Researcher: The target is the type 1 glutamine amidotransferase-like domain-containing protein from Lactiplantibacillus plantarum.

Target sequence: MALQQTVQQLGYAHVQLLDVLTDDLAALNTATVIILNGGYEFLLLKNLRETHVLERLRTLALAGKPIYGISAGAILLGPDLDLYAYLYPEDNTEQLASTTAINATTIRIYPHYDVHCEVKPQLPQLITDWEHKTGVTVKRLTNNQGLLVHGSQIQMIDSDS

Starting nanobody, numbered sequentially: QVQLVESGGGLVQAGGSLRLSCAVSGRTALIKANGWFRQAPGKEREFVAGIDLILGTTYVADSAKGRFTISRDNAKNSVYLQMDSLKPEDTALYYCAAKIEFGRPRVDREDTYDYWGQGTQVTVSS

This is the structural model for those sequences.
């Protein structure tokens, strides 16, 4: 509810909240922009996978549909949840054998990095250790930063507030 | 940063009611769970009630079941603890807490929470 009201305040007149578990999802094909909200990343992945929305979002993204991910939603636009399975192993309560996500981009992010470092001082070292083990780079984003990905073009967006 | 300020404490007779409020400010959009804990003199701080804001589920300690209710008002960025049928053993300093880090919270554990308020005193007279 708060997200819908915020988007309407930005000037979008037709905002529809969709629950992938219960709603008719035809609006995904017709929407001008899709907003993938946050939550618990492993639960969200499971729900998107079981409803076949995961594949639909990948197809729409690769076809050029704008998709804006927030927090866990932004993480799931990337390749997988392997970093989060390493950092937060108890969160994979569903025991997912594969953590493959939407994979609309190969970029793996950690959002809210600055805020999370304030409460988890070991986080920088944990991510660095994982990068060394896997050879994969993690893009750290502050709470005020976003990433725009369009084909091969990648652009950091910074909010002043 | 998230700031938490409790209010609504005070002196009340046994059998009475109080509603505690926790005003939440700062980066409130990142909060995944809220909890209420209490500490009586000479005792360890203990869980009272918690709410998972993602799933909407609430949890209440056995000592408070049927008497206390936790709720959240997203529009006011406030967390409430309704306390009914109060007993002298409910006398304590009550703390509000918030979790912002990724992960599914274990709302009844103290180490789940990243931010804490300063507390509000509840005193229940016999």
């Amino acid at each position: 509810m708060a997200l819908q009201q915020t988007v309407q305040q930005l000037g979008y007149a037709h905002v529809q909240l969709l629950d992938v578990l219960t709603d008719d999802l035809a609006a995904l094909n017709t929407a001008t922009v899709i907003i993938l909200n946050g939550g618990y990343e492993f639960l969200l992945l499971k729900n998107l996978r079981e409803t076949h929305v995961l594949e639909r979002l990948r197809t729409l993204a690769l076809a050029g549909k704008p998709i804006y991910g927030i927090s866990a939603g932004a993480i799931l636009l990337g390749p997988d949840l392997d970093l989060y399975a390493y950092l937060y192993p108890e969160d994979n309560t569903e025991q997912l054998a594969s953590t493959t996500a939407i994979n609309a981009t190969t970029i793996r992010i950690y959002p809210h990095y600055d805020v999370h470092c304030e409460v988890k001082p070991q986080l920088p070292q944990l991510i660095t250790d994982w990068e060394h083990k896997t050879g994969v780079t993690v893009k750290r984003l502050t709470n005020n930063q976003g990433l725009l990905v369009h084909g091969s073009q990648i652009q950091m967006i910074d909010s002043d507030s | 940063q998230v700031q938490l300020v409790e209010s609504g404490g005070g002196l009340v007779q046994a059998g009475g009611s109080l509603r505690l409020s926790c005003a939440v400010s700062g980066r409130t959009a990142l909060i995944k769970a809220n909890g209420w804990f209490r500490q009586a003199p000479g005792k360890e701080r203990e869980f009272v009630a918690g709410i998972d804001l993602i799933l909407g589920t609430t949890y209440v300690a056995d000592s408070a079941k049927g008497r206390f209710t936790i709720s959240r008002d997203n529009a006011k960025n406030s967390v409430y603890l309704q306390m009914d049928s109060l007993k002298p053993e409910d006398t304590a300093l009550y703390y509000c807490a918030a979790k912002i880090e990724f992960g599914r919270p274990r709302v009844d554990r103290e180490d789940t929470y990243d931010y804490w308020g300063q507390g509000t005193q509840v005193t229940v007279s016999s």

Modeller: All structures and binding effects here are computed rather than measured, and may be mistaken.

Researcher: The first step is R to N at position 104 and T to S at 112. In the binder's CDR3, R104 lies against target Y40 and hydrogen-bonds through its backbone to D91; T112 has no lasting contact. Does the binder hold on more or less avidly?

Modeller: Less avidly, the prediction suggests, and no reliable pose emerges. Asparagine may be too short to cover the tyrosine ring as arginine does.

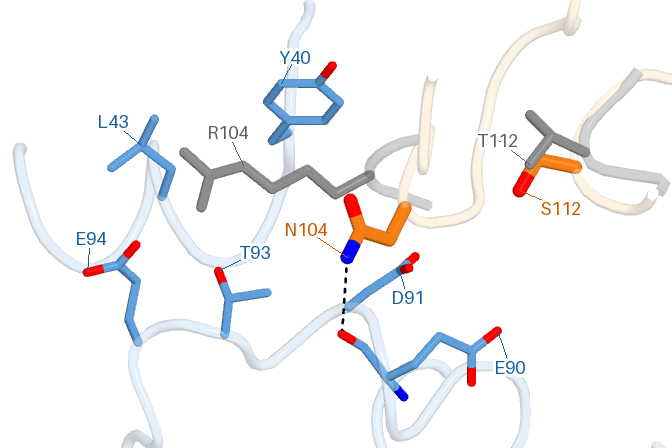
R to N at 104 and T to S at 112 near target Y40 and D91, with old side chains gray, new ones orange and target residues blue. Here and below, any dashes link polar atoms that lie close in one sampled model; the text follows the consensus of the predictions, so the two can differ.

Researcher: Next, L to F at 30, I to P at 100, E to S at 101 and F to Y at 102. On the target, CDR1's L30 touches H112, V115 and N143, while I100 touches V115 and V119. E101 hydrogen-bonds to Y88 and pairs with K120, and F102 nestles among I75, Y84, Y88, Y110, P111 and H116. Is this predicted to be the better binder?

Modeller: No, predicted far worse, with no dependable pose. Proline could distort CDR3, or the added hydroxyl could crowd the pocket, but the mutations can't be separated.

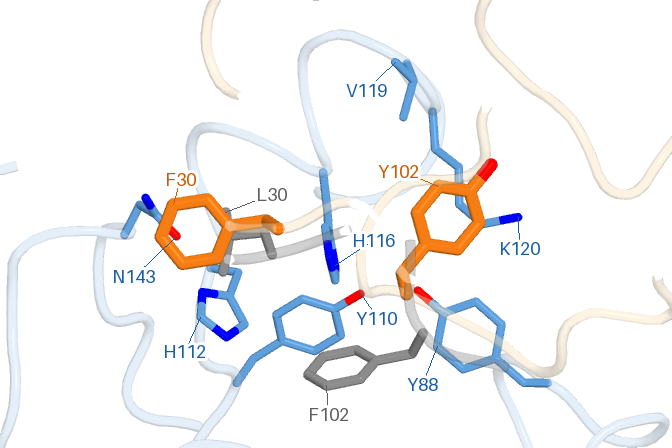
F to Y at 102 and L to F at 30, with target Y88, Y110, H112 and H116.

Researcher: Verdict on I to T at 100, E to M at 101, F to D at 102 and P to K at 105? The first three have the contacts just described, and P105 rests on target Y40.

Modeller: Strongly detrimental in the prediction, and the placement is uncertain. Putting a carboxylate in a largely aromatic pocket is one plausible cost.

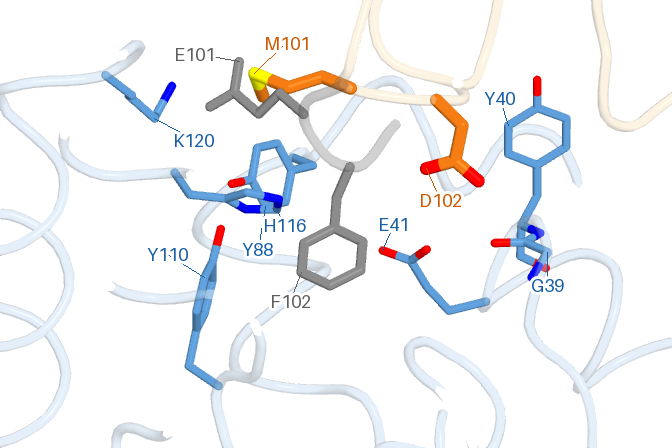
F to D at 102 and E to M at 101, laid onto the parent's pose near target Y88, Y110 and K120.

Researcher: Take L to F at 30, I to V at 31, G to R at 56 and F to R at 102. L30 meets target H112 and F102 fills the pocket; I31 and G56 have no regular partners. True or false: this would outperform the parent.

Modeller: False, it is expected to fall far short. Without a trustworthy pose, I can only suspect the exchange of a buried ring for a charge.

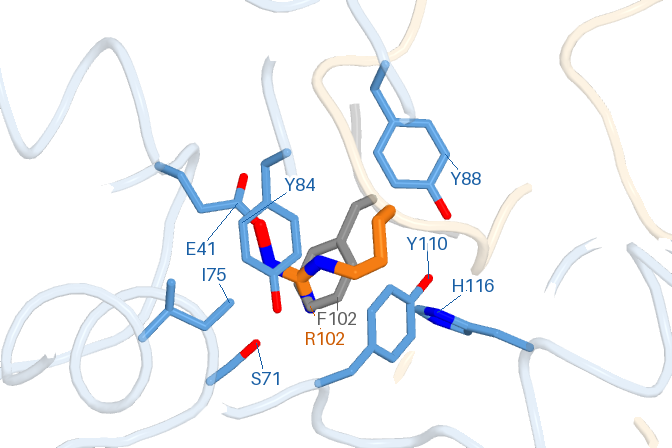
F to R at 102, with target E41, Y84, Y88 and Y110.

Researcher: Is R to W at 27, with T to S at 28, likely to hurt? In CDR1, R27 touches target V115 and forms a salt bridge with E118, while T28 makes no consistent contact.

Modeller: No, it should help, and this becomes the parent. W27 lies against target V115 and E118, S28 stays free, and binder E101 gains contact with V119. The indole's broad surface may offset the lost salt bridge, though either mutation could be responsible.

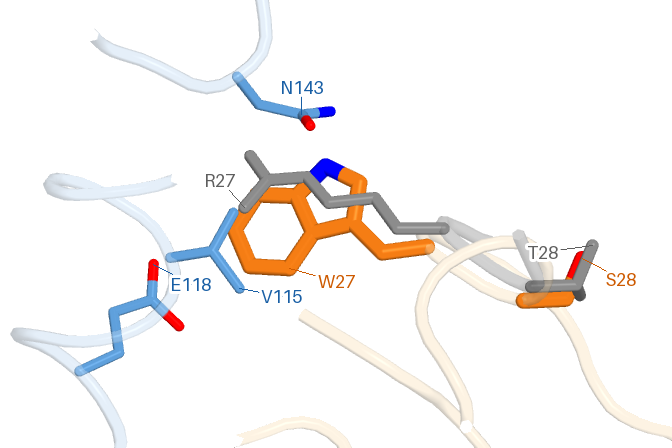
R to W at 27 and T to S at 28, near target V115 and E118.

Researcher: What happens with D to S at 52 and E to P at 101? CDR2's D52 hydrogen-bonds to target Y40, and E101 engages Y88, V119 and K120.

Modeller: Predicted binding weakens. S52 lets go of Y40. P101 touches target H112 and makes a backbone hydrogen bond to H116, but gives up the glutamate's partners. The binder also loses R104's bond to D91, so the new contacts probably don't repay the losses.

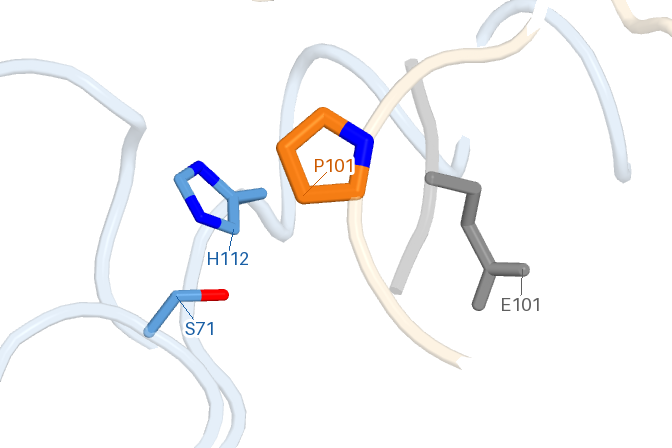
E to P at 101 near target S71 and H112, with the old binder laid onto the new pose.

Researcher: Now W back to R at 27, and E to L at 101. W27 covers target V115 and E118, and E101 has its bonds to Y88 and K120. More or less avid?

Modeller: More avid, by the prediction, so both are carried forward alongside S28. R27 touches target V115, and L101 lies along H116, V119 and K120. Binder I100 gains contact with H116, although R104's bond to D91 goes. Leucine may suit the valine and the lysine's hydrocarbon stem well enough to make a charge pair unnecessary.

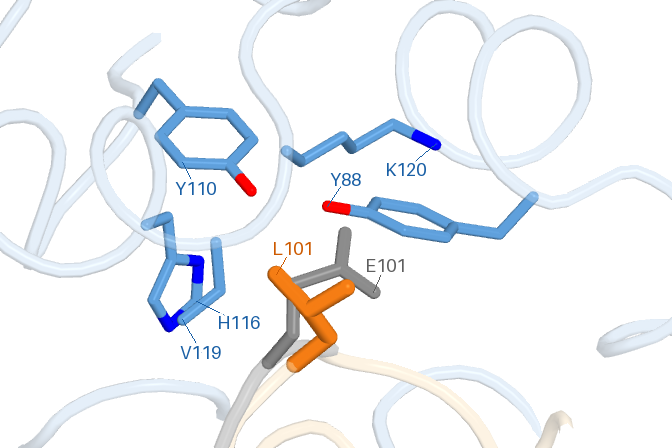
E to L at 101, with target H116, V119 and K120.

Researcher: Is L to A at 30 with F to G at 102 predicted to bind better? L30 spans target H112, V115 and N143; F102's pocket contacts now include E41 and H112.

Modeller: No, predicted much worse. A30 retains only target H112, G102 merely grazes D91, and binder I100 loses its hold on H116. R27 gains a salt bridge with target D114, but vacating the pocket likely costs far more.

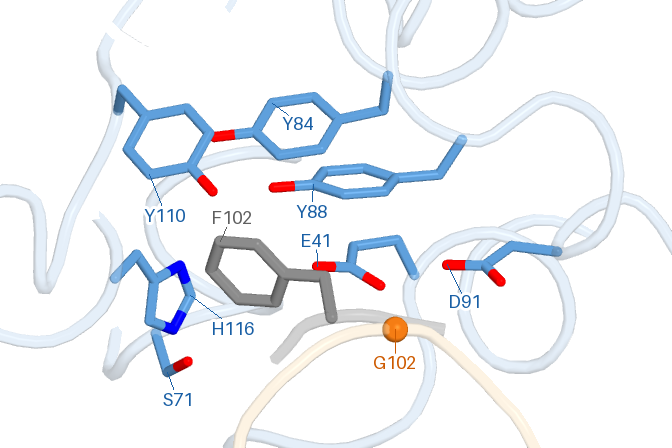
F to G at 102, with target Y84, Y88, D91 and Y110.

Researcher: Verdict on L to P at 101, F to Y at 102, P to K at 105 and Y to M at 115? These binder residues respectively touch the target's H116–K120 stretch, the pocket, Y40 and V119.

Modeller: Predicted to be very detrimental, with no convincing pose. Tyrosine at 102 again appears in a poor variant, but several other contacts change with it.

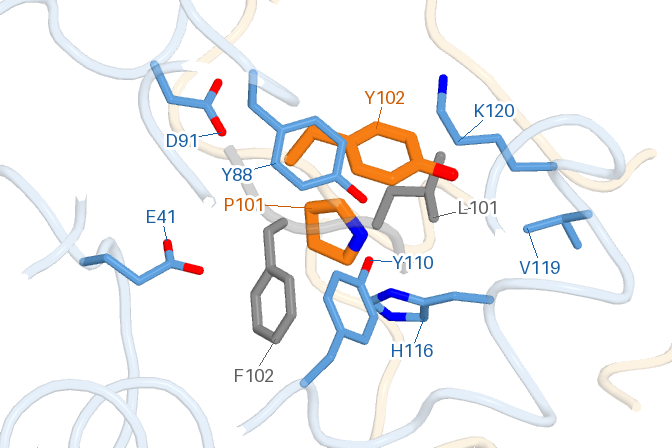
F to Y at 102 and L to P at 101, with target Y88, Y110, H116 and V119.

Researcher: True or false: F to I at 102 with P to W at 105 would beat the parent. F102 occupies the pocket, and P105 sits against target Y40.

Modeller: False, it would be expected to underperform badly, and its pose is unresolved. Branched isoleucine may fit poorly where a flat ring sat, and losing proline may loosen the loop.

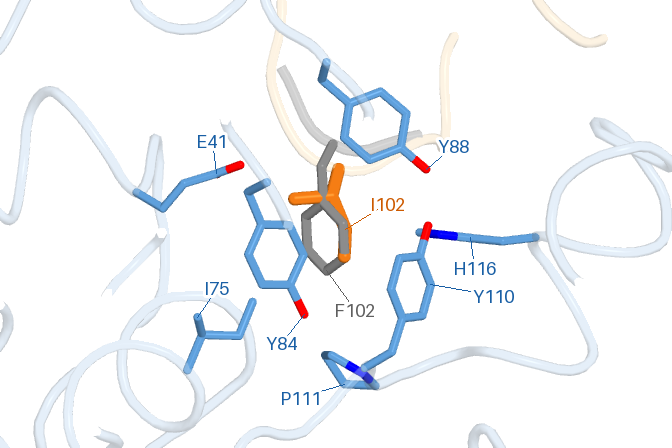
F to I at 102, with target I75, Y84, Y88 and Y110.

Researcher: Would F to R at 102 with T to S at 112 hurt? F102 is surrounded by the target's rings, while T112 still has no stable partner.

Modeller: Yes, it likely hurts a lot. R102 does enter the pocket, forming a salt bridge with target E41 and a hydrogen bond to P111's backbone. But it misses Y110 and H112, and binder I100 stops packing against H116. S112 remains uninvolved. I infer that the new bonds don't pay for burying a charge.

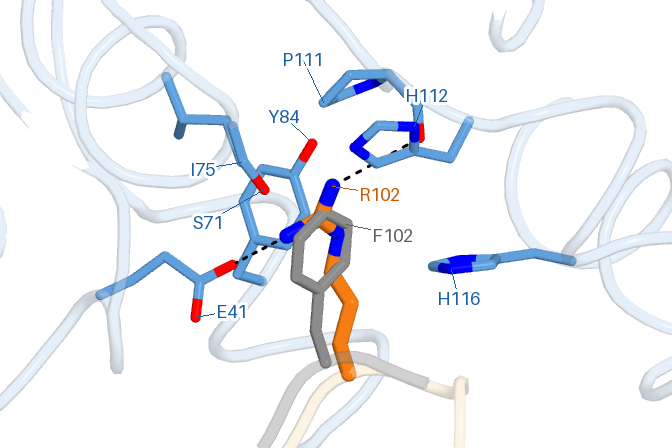
F to R at 102, with target E41, Y84, P111 and H116.

Researcher: What happens with K to Y at 32, F to L at 102, G to D at 103 and D to G at 114? Binder K32 touches target Y40, F102 fills the pocket, G103's backbone bonds to D91, and binder D114 touches V119.

Modeller: Computed binding drops sharply, leaving no credible pose. An aspartate at 103 could repel target D91, though that is just one candidate cause.

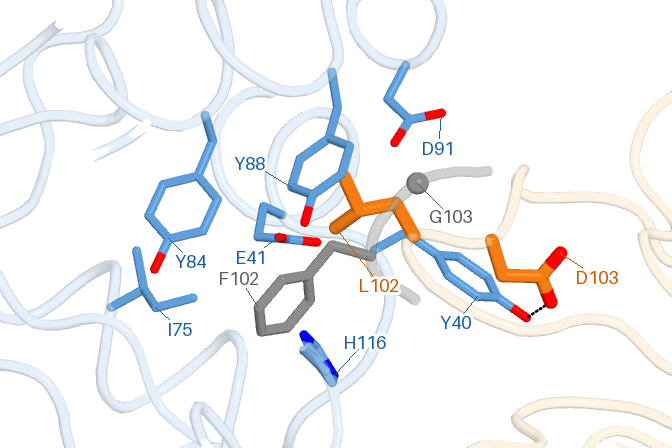
F to L at 102 and G to D at 103, with target Y84, Y88 and D91.

Researcher: Consider L to V at 55 and L to R at 101. CDR2's L55 leans on target Y40, and L101 on H116, V119 and K120. More or less avid?

Modeller: Far less avid, the prediction says. V55 hardly reaches Y40, and R101 keeps only V119. Valine seems too short, and arginine may be repelled by target K120.

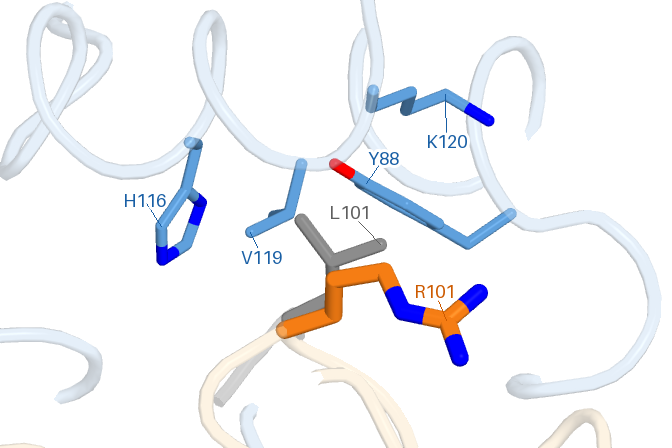
L to R at 101, with target H116, V119 and K120.

Researcher: Is D to W at 114 with Y to A at 115 predicted to be better? Both binder residues touch target V119 from the end of CDR3.

Modeller: No, predicted far worse. No pose is firm enough to explain it, though moving bulk from 115 to 114 might disturb the loop's base.

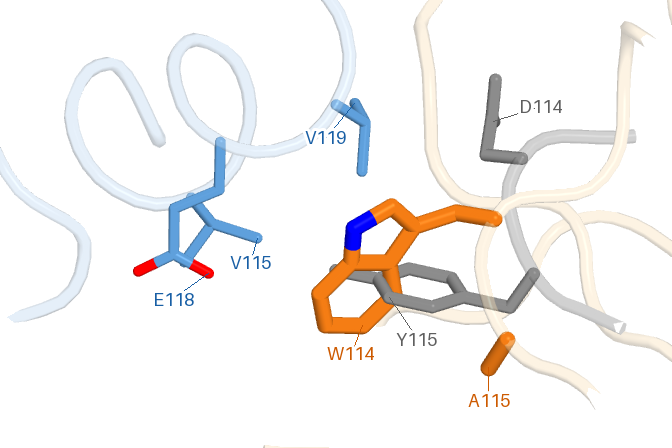
D to W at 114 and Y to A at 115, near target V115, E118 and V119.

Researcher: Verdict on D to N at 52 and L to S at 101? D52 hydrogen-bonds to target Y40, and L101 covers the patch around V119.

Modeller: Heavily detrimental, as modelled. N52 preserves the Y40 bond, but S101 only brushes target H116 and V119. Binder I100 and F102 also lose packing against H116 and H112, respectively. R104 gains hydrogen bonds to target D91 and T93, apparently too little to compensate. That points toward serine's small size.

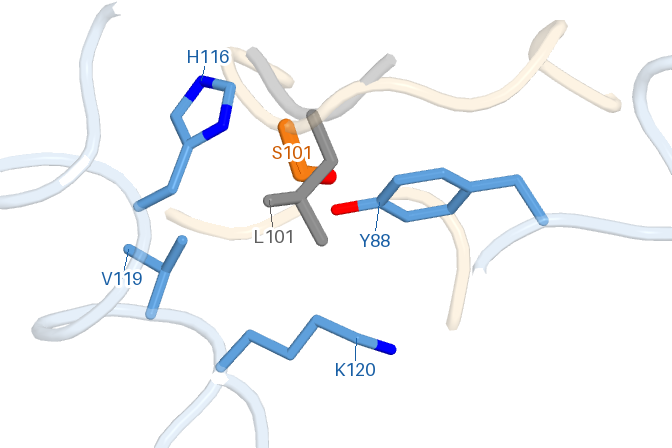
L to S at 101, with target H116, V119 and K120.

Researcher: Take L to Y at 30, I to E at 54, I to V at 100 and T to S at 112. L30 touches target H112, V115 and N143; CDR2's I54 touches G39 and Y40; I100 meets V115, H116 and V119; T112 is free. True or false: this would outperform the parent.

Modeller: True, it is predicted to, and all are kept. Y30 lies against target S71 and H112. E54 retains isoleucine's contacts and adds a hydrogen bond to G39's backbone. V100 releases V119 but keeps V115 and its backbone bond to H116, while S112 stays free. Binder A29 now touches target V115, and binder Y115 hydrogen-bonds to E118. The added polar bonds may help, but no mutation earns the credit alone.

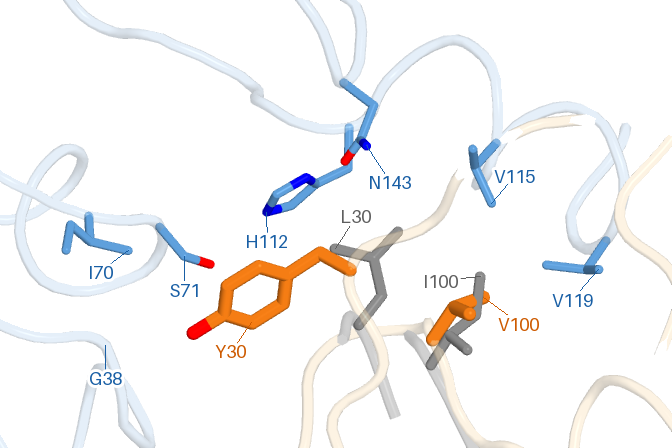
L to Y at 30 and I to V at 100, with target S71, H112 and V115.

Researcher: Which design is best overall?

Modeller: That last one, carrying S28, Y30, E54, V100, L101 and S112. It is predicted to bind far better than the start, with moderate confidence in its interface.

Final sequence: QVQLVESGGGLVQAGGSLRLSCAVSGRSAYIKANGWFRQAPGKEREFVAGIDLELGTTYVADSAKGRFTISRDNAKNSVYLQMDSLKPEDTALYYCAAKVLFGRPRVDREDSYDYWGQGTQVTVSS

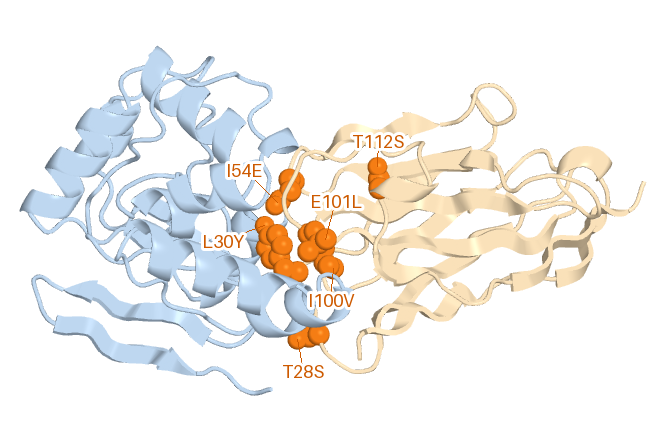
The final complex, target pale blue and binder pale orange, with side chains that differ from the start as orange spheres.

Researcher: So what does this target want from a binder?

Modeller: The predictions favor phenylalanine at binder position 102, in the pocket lined by target I75, Y84, Y88, Y110, P111 and H116. Every variant replacing it fares far worse, although each also carries other mutations. Beside it, they favor leucine at 101 and a branched hydrophobic residue at 100, covering target V115, H116, V119 and K120.

Around target Y40, the favored binder has a hydrogen-bonding side chain at 52, leucine at 55, and R104 and P105, with E54 reaching G39's backbone and G103 bonding to D91. Binder Y30 sits against target H112, while R27 and Y115 engage E118.

They argue against emptying or charging the pocket, putting serine, proline or arginine at 101, and replacing the binder's D114 and Y115 together. Extra polar bonds seem useful when the packing around them survives.